Q: The target is the Rieske (2Fe-2S) protein of Leucobacter allii.

Target sequence: MSGGIDIGAWQDFPDRTLVRVEVGGMELGVCRWGERIYAFRNACPHEGAPLCAGFLQKKLTAETSIARGAPDVALTVSEDEPVVLCPWHRWEFQLEDGAAAAPGFRMRTYRVRREADRVVLSLGRK

Starting minibinder: NKEKYIERQIDEIIANSKERAKILLKDAKKEGLPTVKIYESLAELLKAQIKDVFEKEGLTKEEAKSFLEKVDKKIEALIEELEEEFKQ

Computed backbone of the complex, before any changes:
């Protein structure tokens, strides 16, 4: 993968922190979630808001189960599914693939990886 | 400063969760599903997420305690607002 762009040291990206990075005239957001690292375009597909000014959270989901023969719905969080929320309208996007809660919208994501102590970005489609 | 940052994080967690909770409540109501555990679990999850912020920011137990009464009131207010909006 020698064609990637070195965007900094691993330690330049604190865990669970949105970091703004400029690459080739584009503004990107980068964040770690444990040993995983994600990159996305710093522009919300809704109205262009800077996603790096938004919020990083665990995804809140509903679980339905049957208790004593009746449905029961409770909320839970997914530890492995971090989301970023747009600062203007709180639109939620999964960091893994950019999927939005709102149908028809997707945050642009990019492949990014750790190579030794460096972070390397690919600008191709993810 | 650290106190303002933490207060902002608390408010954002609550606001973000409110919007997602409205979607989930609307879906449950549309399907005729009970919602009481949604409110209970939302409150529990909010407290857990906010306590994670306290730990990540290195707050002492005394510092965290100074926020907790305010957090409990904010969560209670959120639950009451949602219950009224989505009346059972």

A: All structures and effects of changes here are computed predictions, not measurements.

Q: What is the expected effect of K to N at binder position 37?

A: It is expected to diminish binding. K37 forms a salt bridge with the target's D72 and rests against its A74. Neutral asparagine cannot keep that charge pairing, and this candidate has no reliable placement.

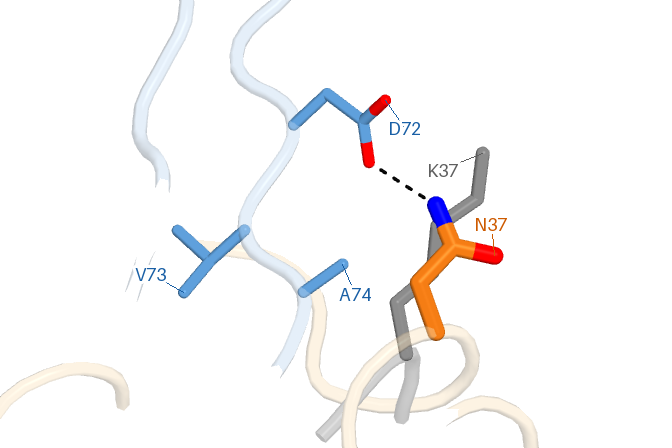
K to N at position 37, with the old side chain gray, the new one orange and target D72, V73 and A74 blue. Throughout, dashed lines are the polar contacts of just the one model drawn; the text counts only contacts that most of the models share.

Q: Which binds more tightly, the starting design or the candidate with L to F at position 45?

A: The starting design is predicted to. Leucine lies against target L75, T76 and V77. The ring keeps V77 but turns toward target Q57 and L60, and binder N16 loses its hydrogen bond to Q57, possibly through crowding.

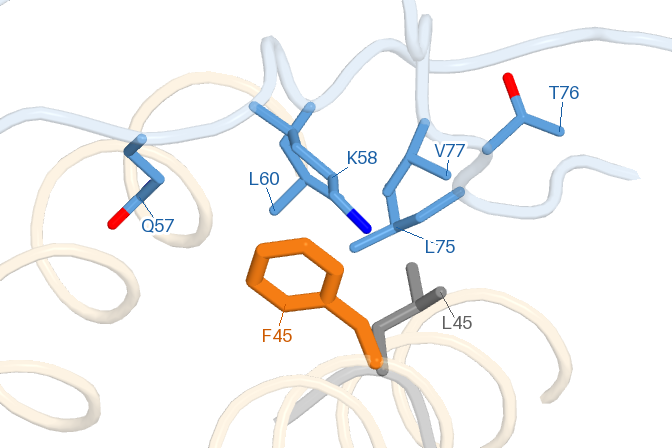
L to F at position 45, with target Q57, L60, L75, T76 and V77.

Q: Which way does S to V at position 41 shift affinity?

A: Sharply downward, in the prediction. Serine hydrogen-bonds to the backbone of target L75. Branched valine has no hydroxyl for that bond, which may be why no dependable pose emerges.

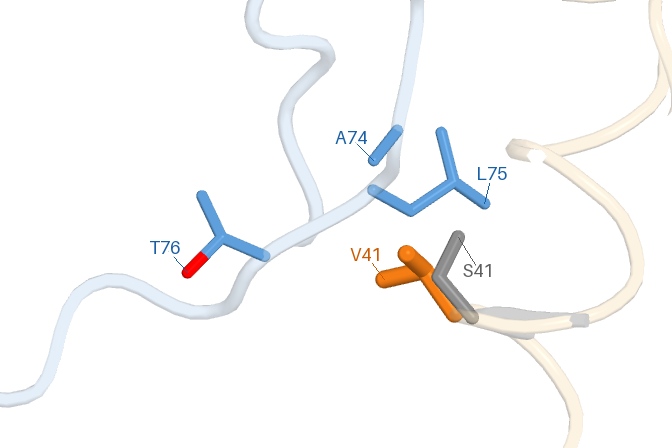
S to V at position 41, overlaid on the earlier pose, with target A74, L75 and T76.

Q: What does N to E at position 16 do?

A: It greatly weakens predicted binding and leaves the placement uncertain. N16 hydrogen-bonds to target Q57 and R90. Glutamate lacks the amide's donor group and may bring an unwelcome negative charge near target E92.

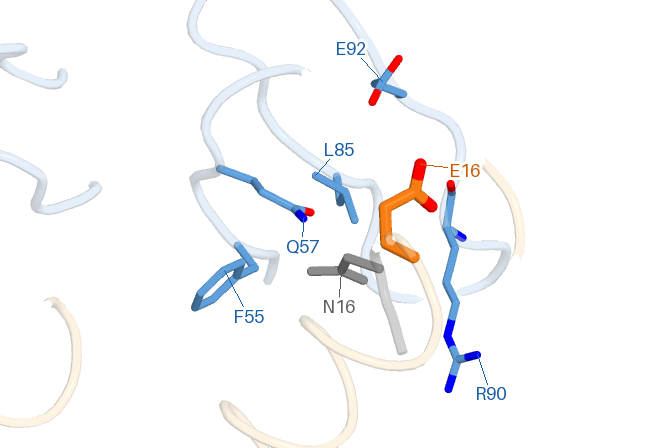
N to E at position 16, with target Q57, L85, R90 and E92.

Q: Would S to F at position 41 make binding weaker or stronger?

A: Much weaker, as modelled, with no trustworthy pose. Phenylalanine cannot make serine's bond to the target's L75 backbone either, and its ring probably lacks room.

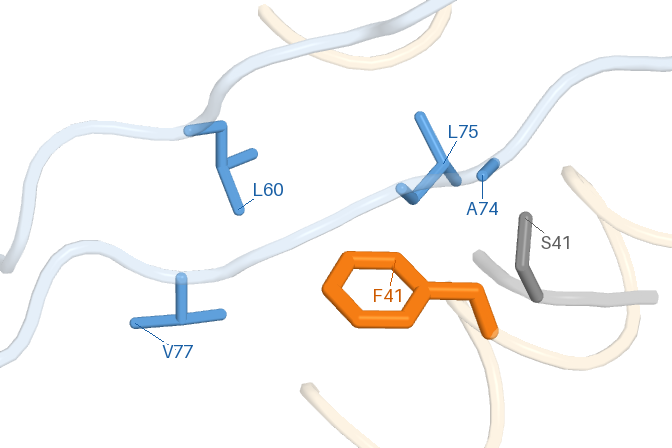
S to F at position 41, with target L60, A74, L75 and V77.

Q: What effect is expected from L to Y at position 24?

A: It is expected to enhance binding, and this candidate becomes the current lead. Tyrosine keeps leucine's contacts with target T61, A62 and L75 and adds a hydrogen bond to the target's L60 backbone, a plausible source of the gain. Binder R8 and Q9 also come against target F55.

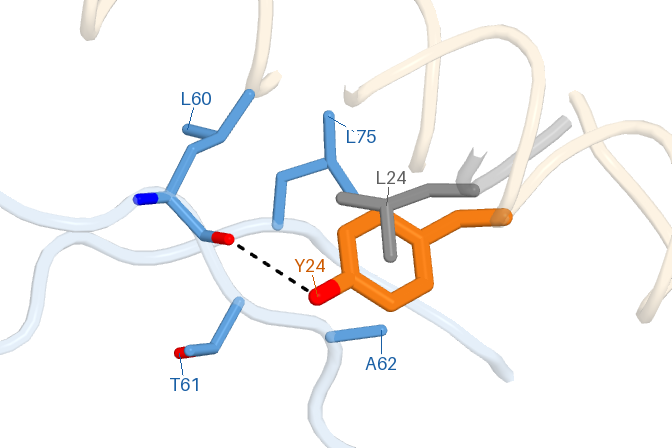
L to Y at position 24, with target L60, T61, A62 and L75.

Q: Which binds more tightly, the current lead or the candidate with S to Y at position 17?

A: The candidate, by a wide predicted margin, so the current lead now carries both tyrosines. Serine only grazes target L60, whereas tyrosine lies against target L60 and V77 and hydrogen-bonds to the target's K58 backbone, apparently filling unused space. Binder Q49 gains contact with V77 and binder Y24 with L60, though binder R20 loses a salt bridge to target E92.

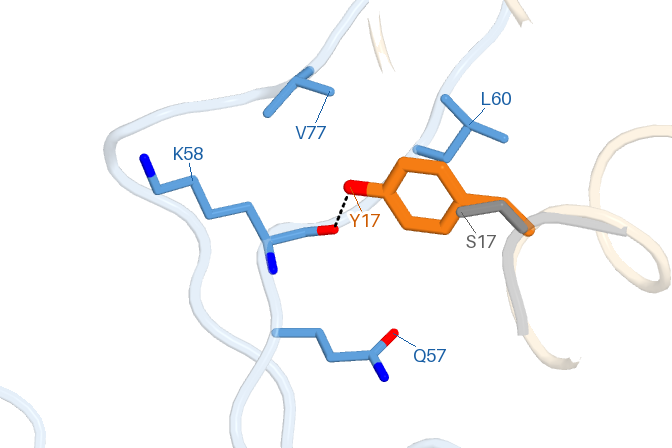
S to Y at position 17, with target Q57, K58, L60 and V77.

Q: On this background, which way does K to N at position 37 move affinity?

A: Predicted affinity drops. Asparagine hydrogen-bonds to target D72, but that seems a poor substitute for lysine's salt bridge. Binder E12 also loses its salt bridge to target R90.

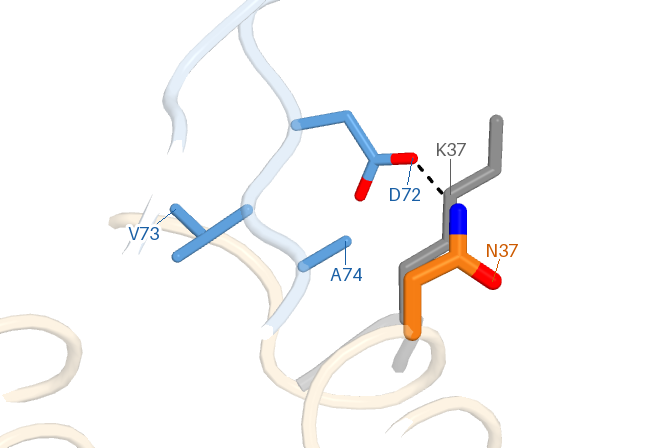
K to N at position 37, with target D72, V73 and A74.

Q: What does E to H at position 12 do?

A: It greatly weakens modelled binding. Glutamate touches target F55, pairs with target R90 and bonds through its own backbone to target Q57. Histidine keeps only F55, and the missing charge pair is a likely contributor.

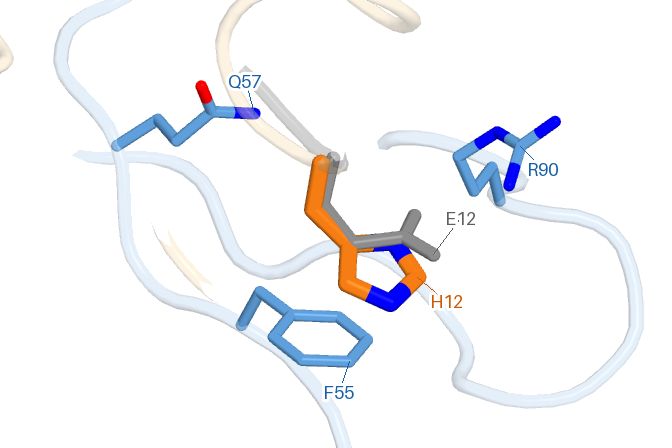
E to H at position 12, with target F55, Q57 and R90.

Q: Would A to I at position 15 make binding weaker or stronger?

A: Probably neither; the predictions are roughly equal, and alanine stays. Both residues touch target R90, and the extra bulk finds no new partner.

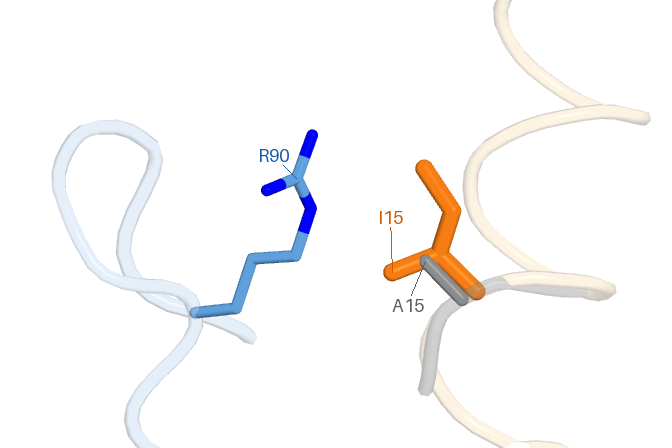
A to I at position 15, with target R90.

Q: What is the expected effect of K to G at position 37?

A: It is expected to diminish binding severely. The salt bridge to target D72 disappears and the binder sits differently, with G37 just skimming target F55, Q57, L85 and R90. Glycine may also loosen the second helix.

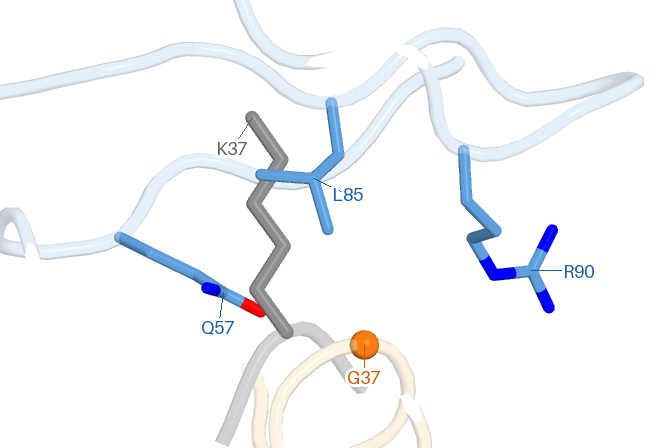
K to G at position 37, with the old binder overlaid on the new pose beside target Q57, L85 and R90.

Q: Which binds more tightly, the current lead or the candidate with L to V at position 45?

A: Neither; they look equivalent in the prediction, and leucine stays. Shorter valine gives up leucine's close packing and merely brushes target L60, L75 and T76, suggesting that this packing is dispensable here.

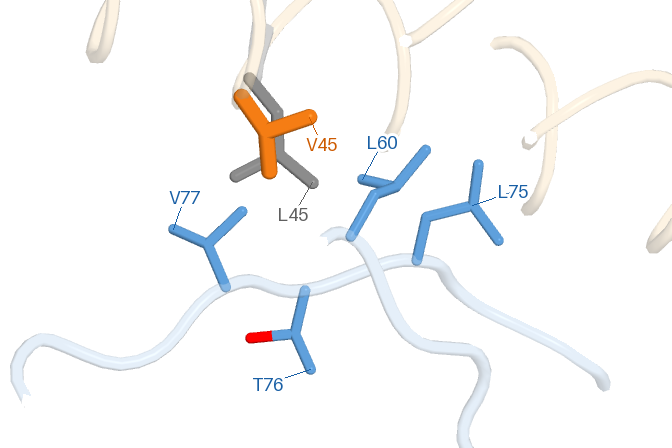
L to V at position 45, with target L60, L75, T76 and V77.

Q: Which way does Q to F at position 49 shift affinity?

A: Predicted affinity falls steeply. Both side chains touch target V77, so the local contacts do not explain it. The binder's first helix gains some contacts and loses others, including R8 with target F55, and E12 and I13 with target Q57.

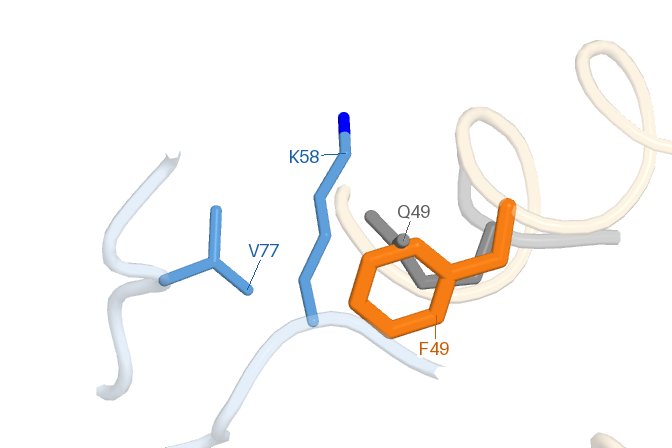
Q to F at position 49, with target K58 and V77.

Q: What does R to K at position 8 do?

A: Nothing notable; predicted binding holds steady, and arginine stays. Either long, positive side chain can lie against target F55.

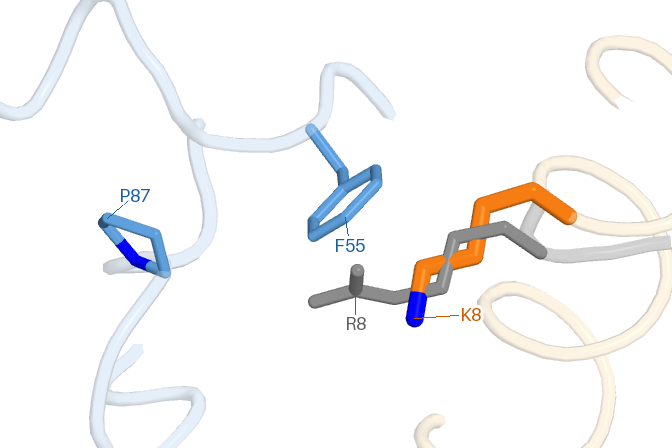
R to K at position 8, with target F55 and P87.

Q: Would K to R at position 56 make binding weaker or stronger?

A: Weaker, as modelled. Lysine rests against the target's R16, which arginine hardly reaches, and binder N16 loses its hydrogen bond to target Q57. The charge is unchanged, so shape may be what matters.

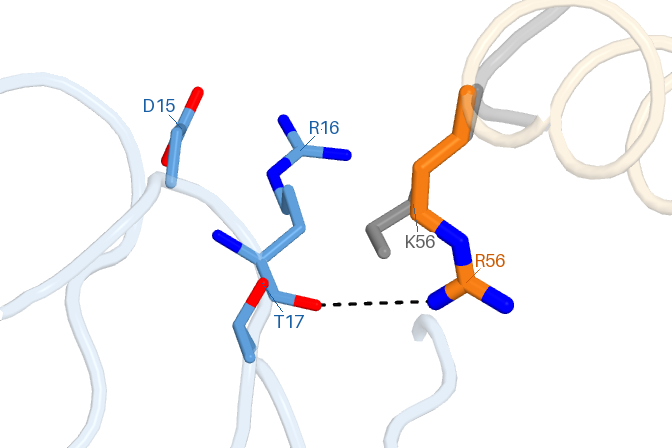
K to R at position 56, with target D15, R16 and T17.

Q: What effect is expected from Y to N at position 24?

A: A large loss of binding is expected, with no reliable placement. Asparagine is probably too short to reach the target's L60 backbone or replace the ring's packing on target L60, T61, A62 and L75.

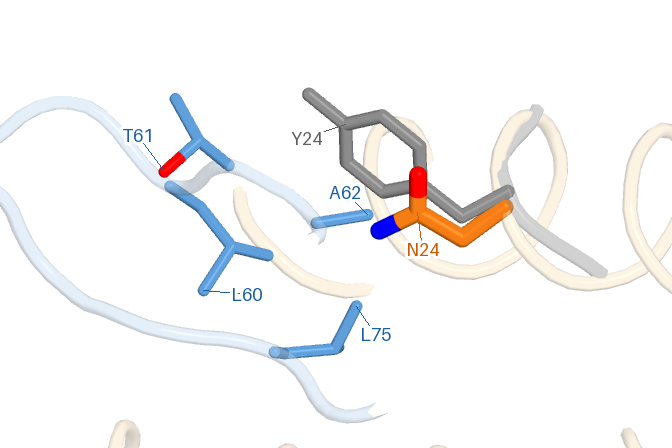
Y to N at position 24, overlaid on the earlier pose, with target L60, T61, A62 and L75.

Q: Which binds more tightly, the current lead or the candidate with K to F at position 37?

A: The current lead, by a wide predicted margin. Phenylalanine touches target R68 and D72 but cannot form lysine's salt bridge. The binder shifts, and its E12 loses the bonds to target Q57 and R90.

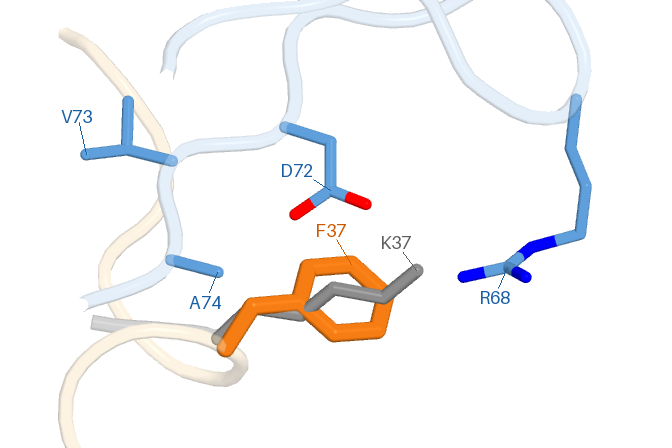
K to F at position 37, with target R68, D72, V73 and A74.

Q: Which way does E to Y at position 12 move affinity?

A: Downward, in the prediction. Tyrosine keeps contact with target F55 and R90, adds target L85 and P87, and hydrogen-bonds to the P87 backbone. That apparently does not repay the loss of the R90 salt bridge and the bond to target Q57.

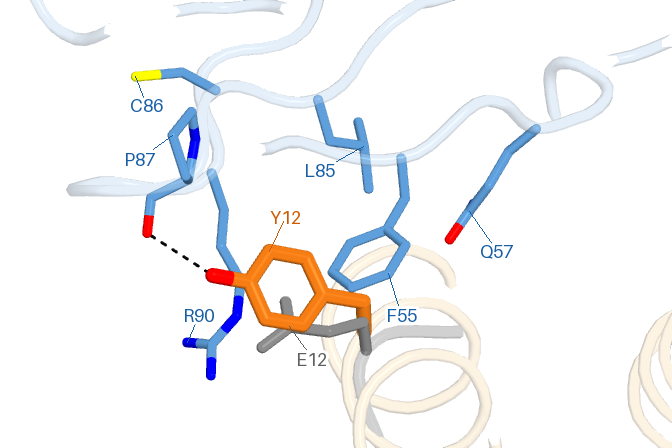
E to Y at position 12, with target F55, Q57, L85, P87 and R90.

Q: Which design comes out best overall?

A: The one carrying L to Y at position 24 and S to Y at position 17. It has a confidently modelled interface and is predicted to bind far better than the start.

Final sequence: NKEKYIERQIDEIIANYKERAKIYLKDAKKEGLPTVKIYESLAELLKAQIKDVFEKEGLTKEEAKSFLEKVDKKIEALIEELEEEFKQ

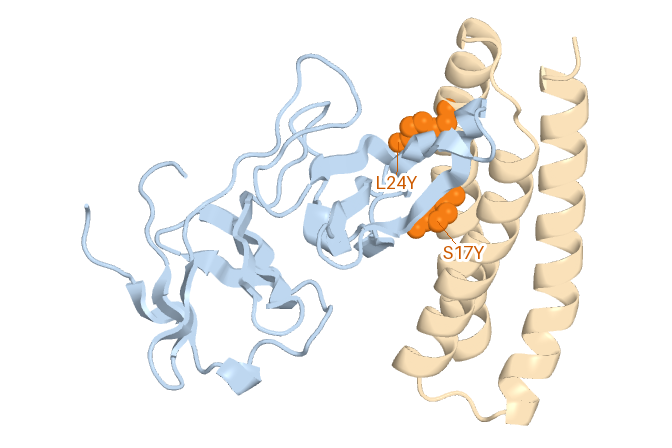
The whole final complex, with the target pale blue, the binder pale orange and its changed side chains, Y17 and Y24, as orange spheres.

Q: What does this target want from a binder?

A: The predictions favor side chains that cover the target's strands around L60, L75 and V77 while hydrogen-bonding to their backbone. Tyrosines at binder positions 17 and 24 do both, as does the small serine at 41. They also favor two charge pairs, binder E12 with target R90 and binder K37 with target D72, and a neutral amide at binder position 16, bonding to target Q57 and E92.

On the binder, they disfavor removing either of those charges, even in exchange for new packing. They also go against valine or phenylalanine at 41, glutamate at 16, asparagine at 24, phenylalanine at 45 or 49, and arginine at 56. Lysine at 8, isoleucine at 15 and valine at 45 appear tolerated but bring no predicted gain.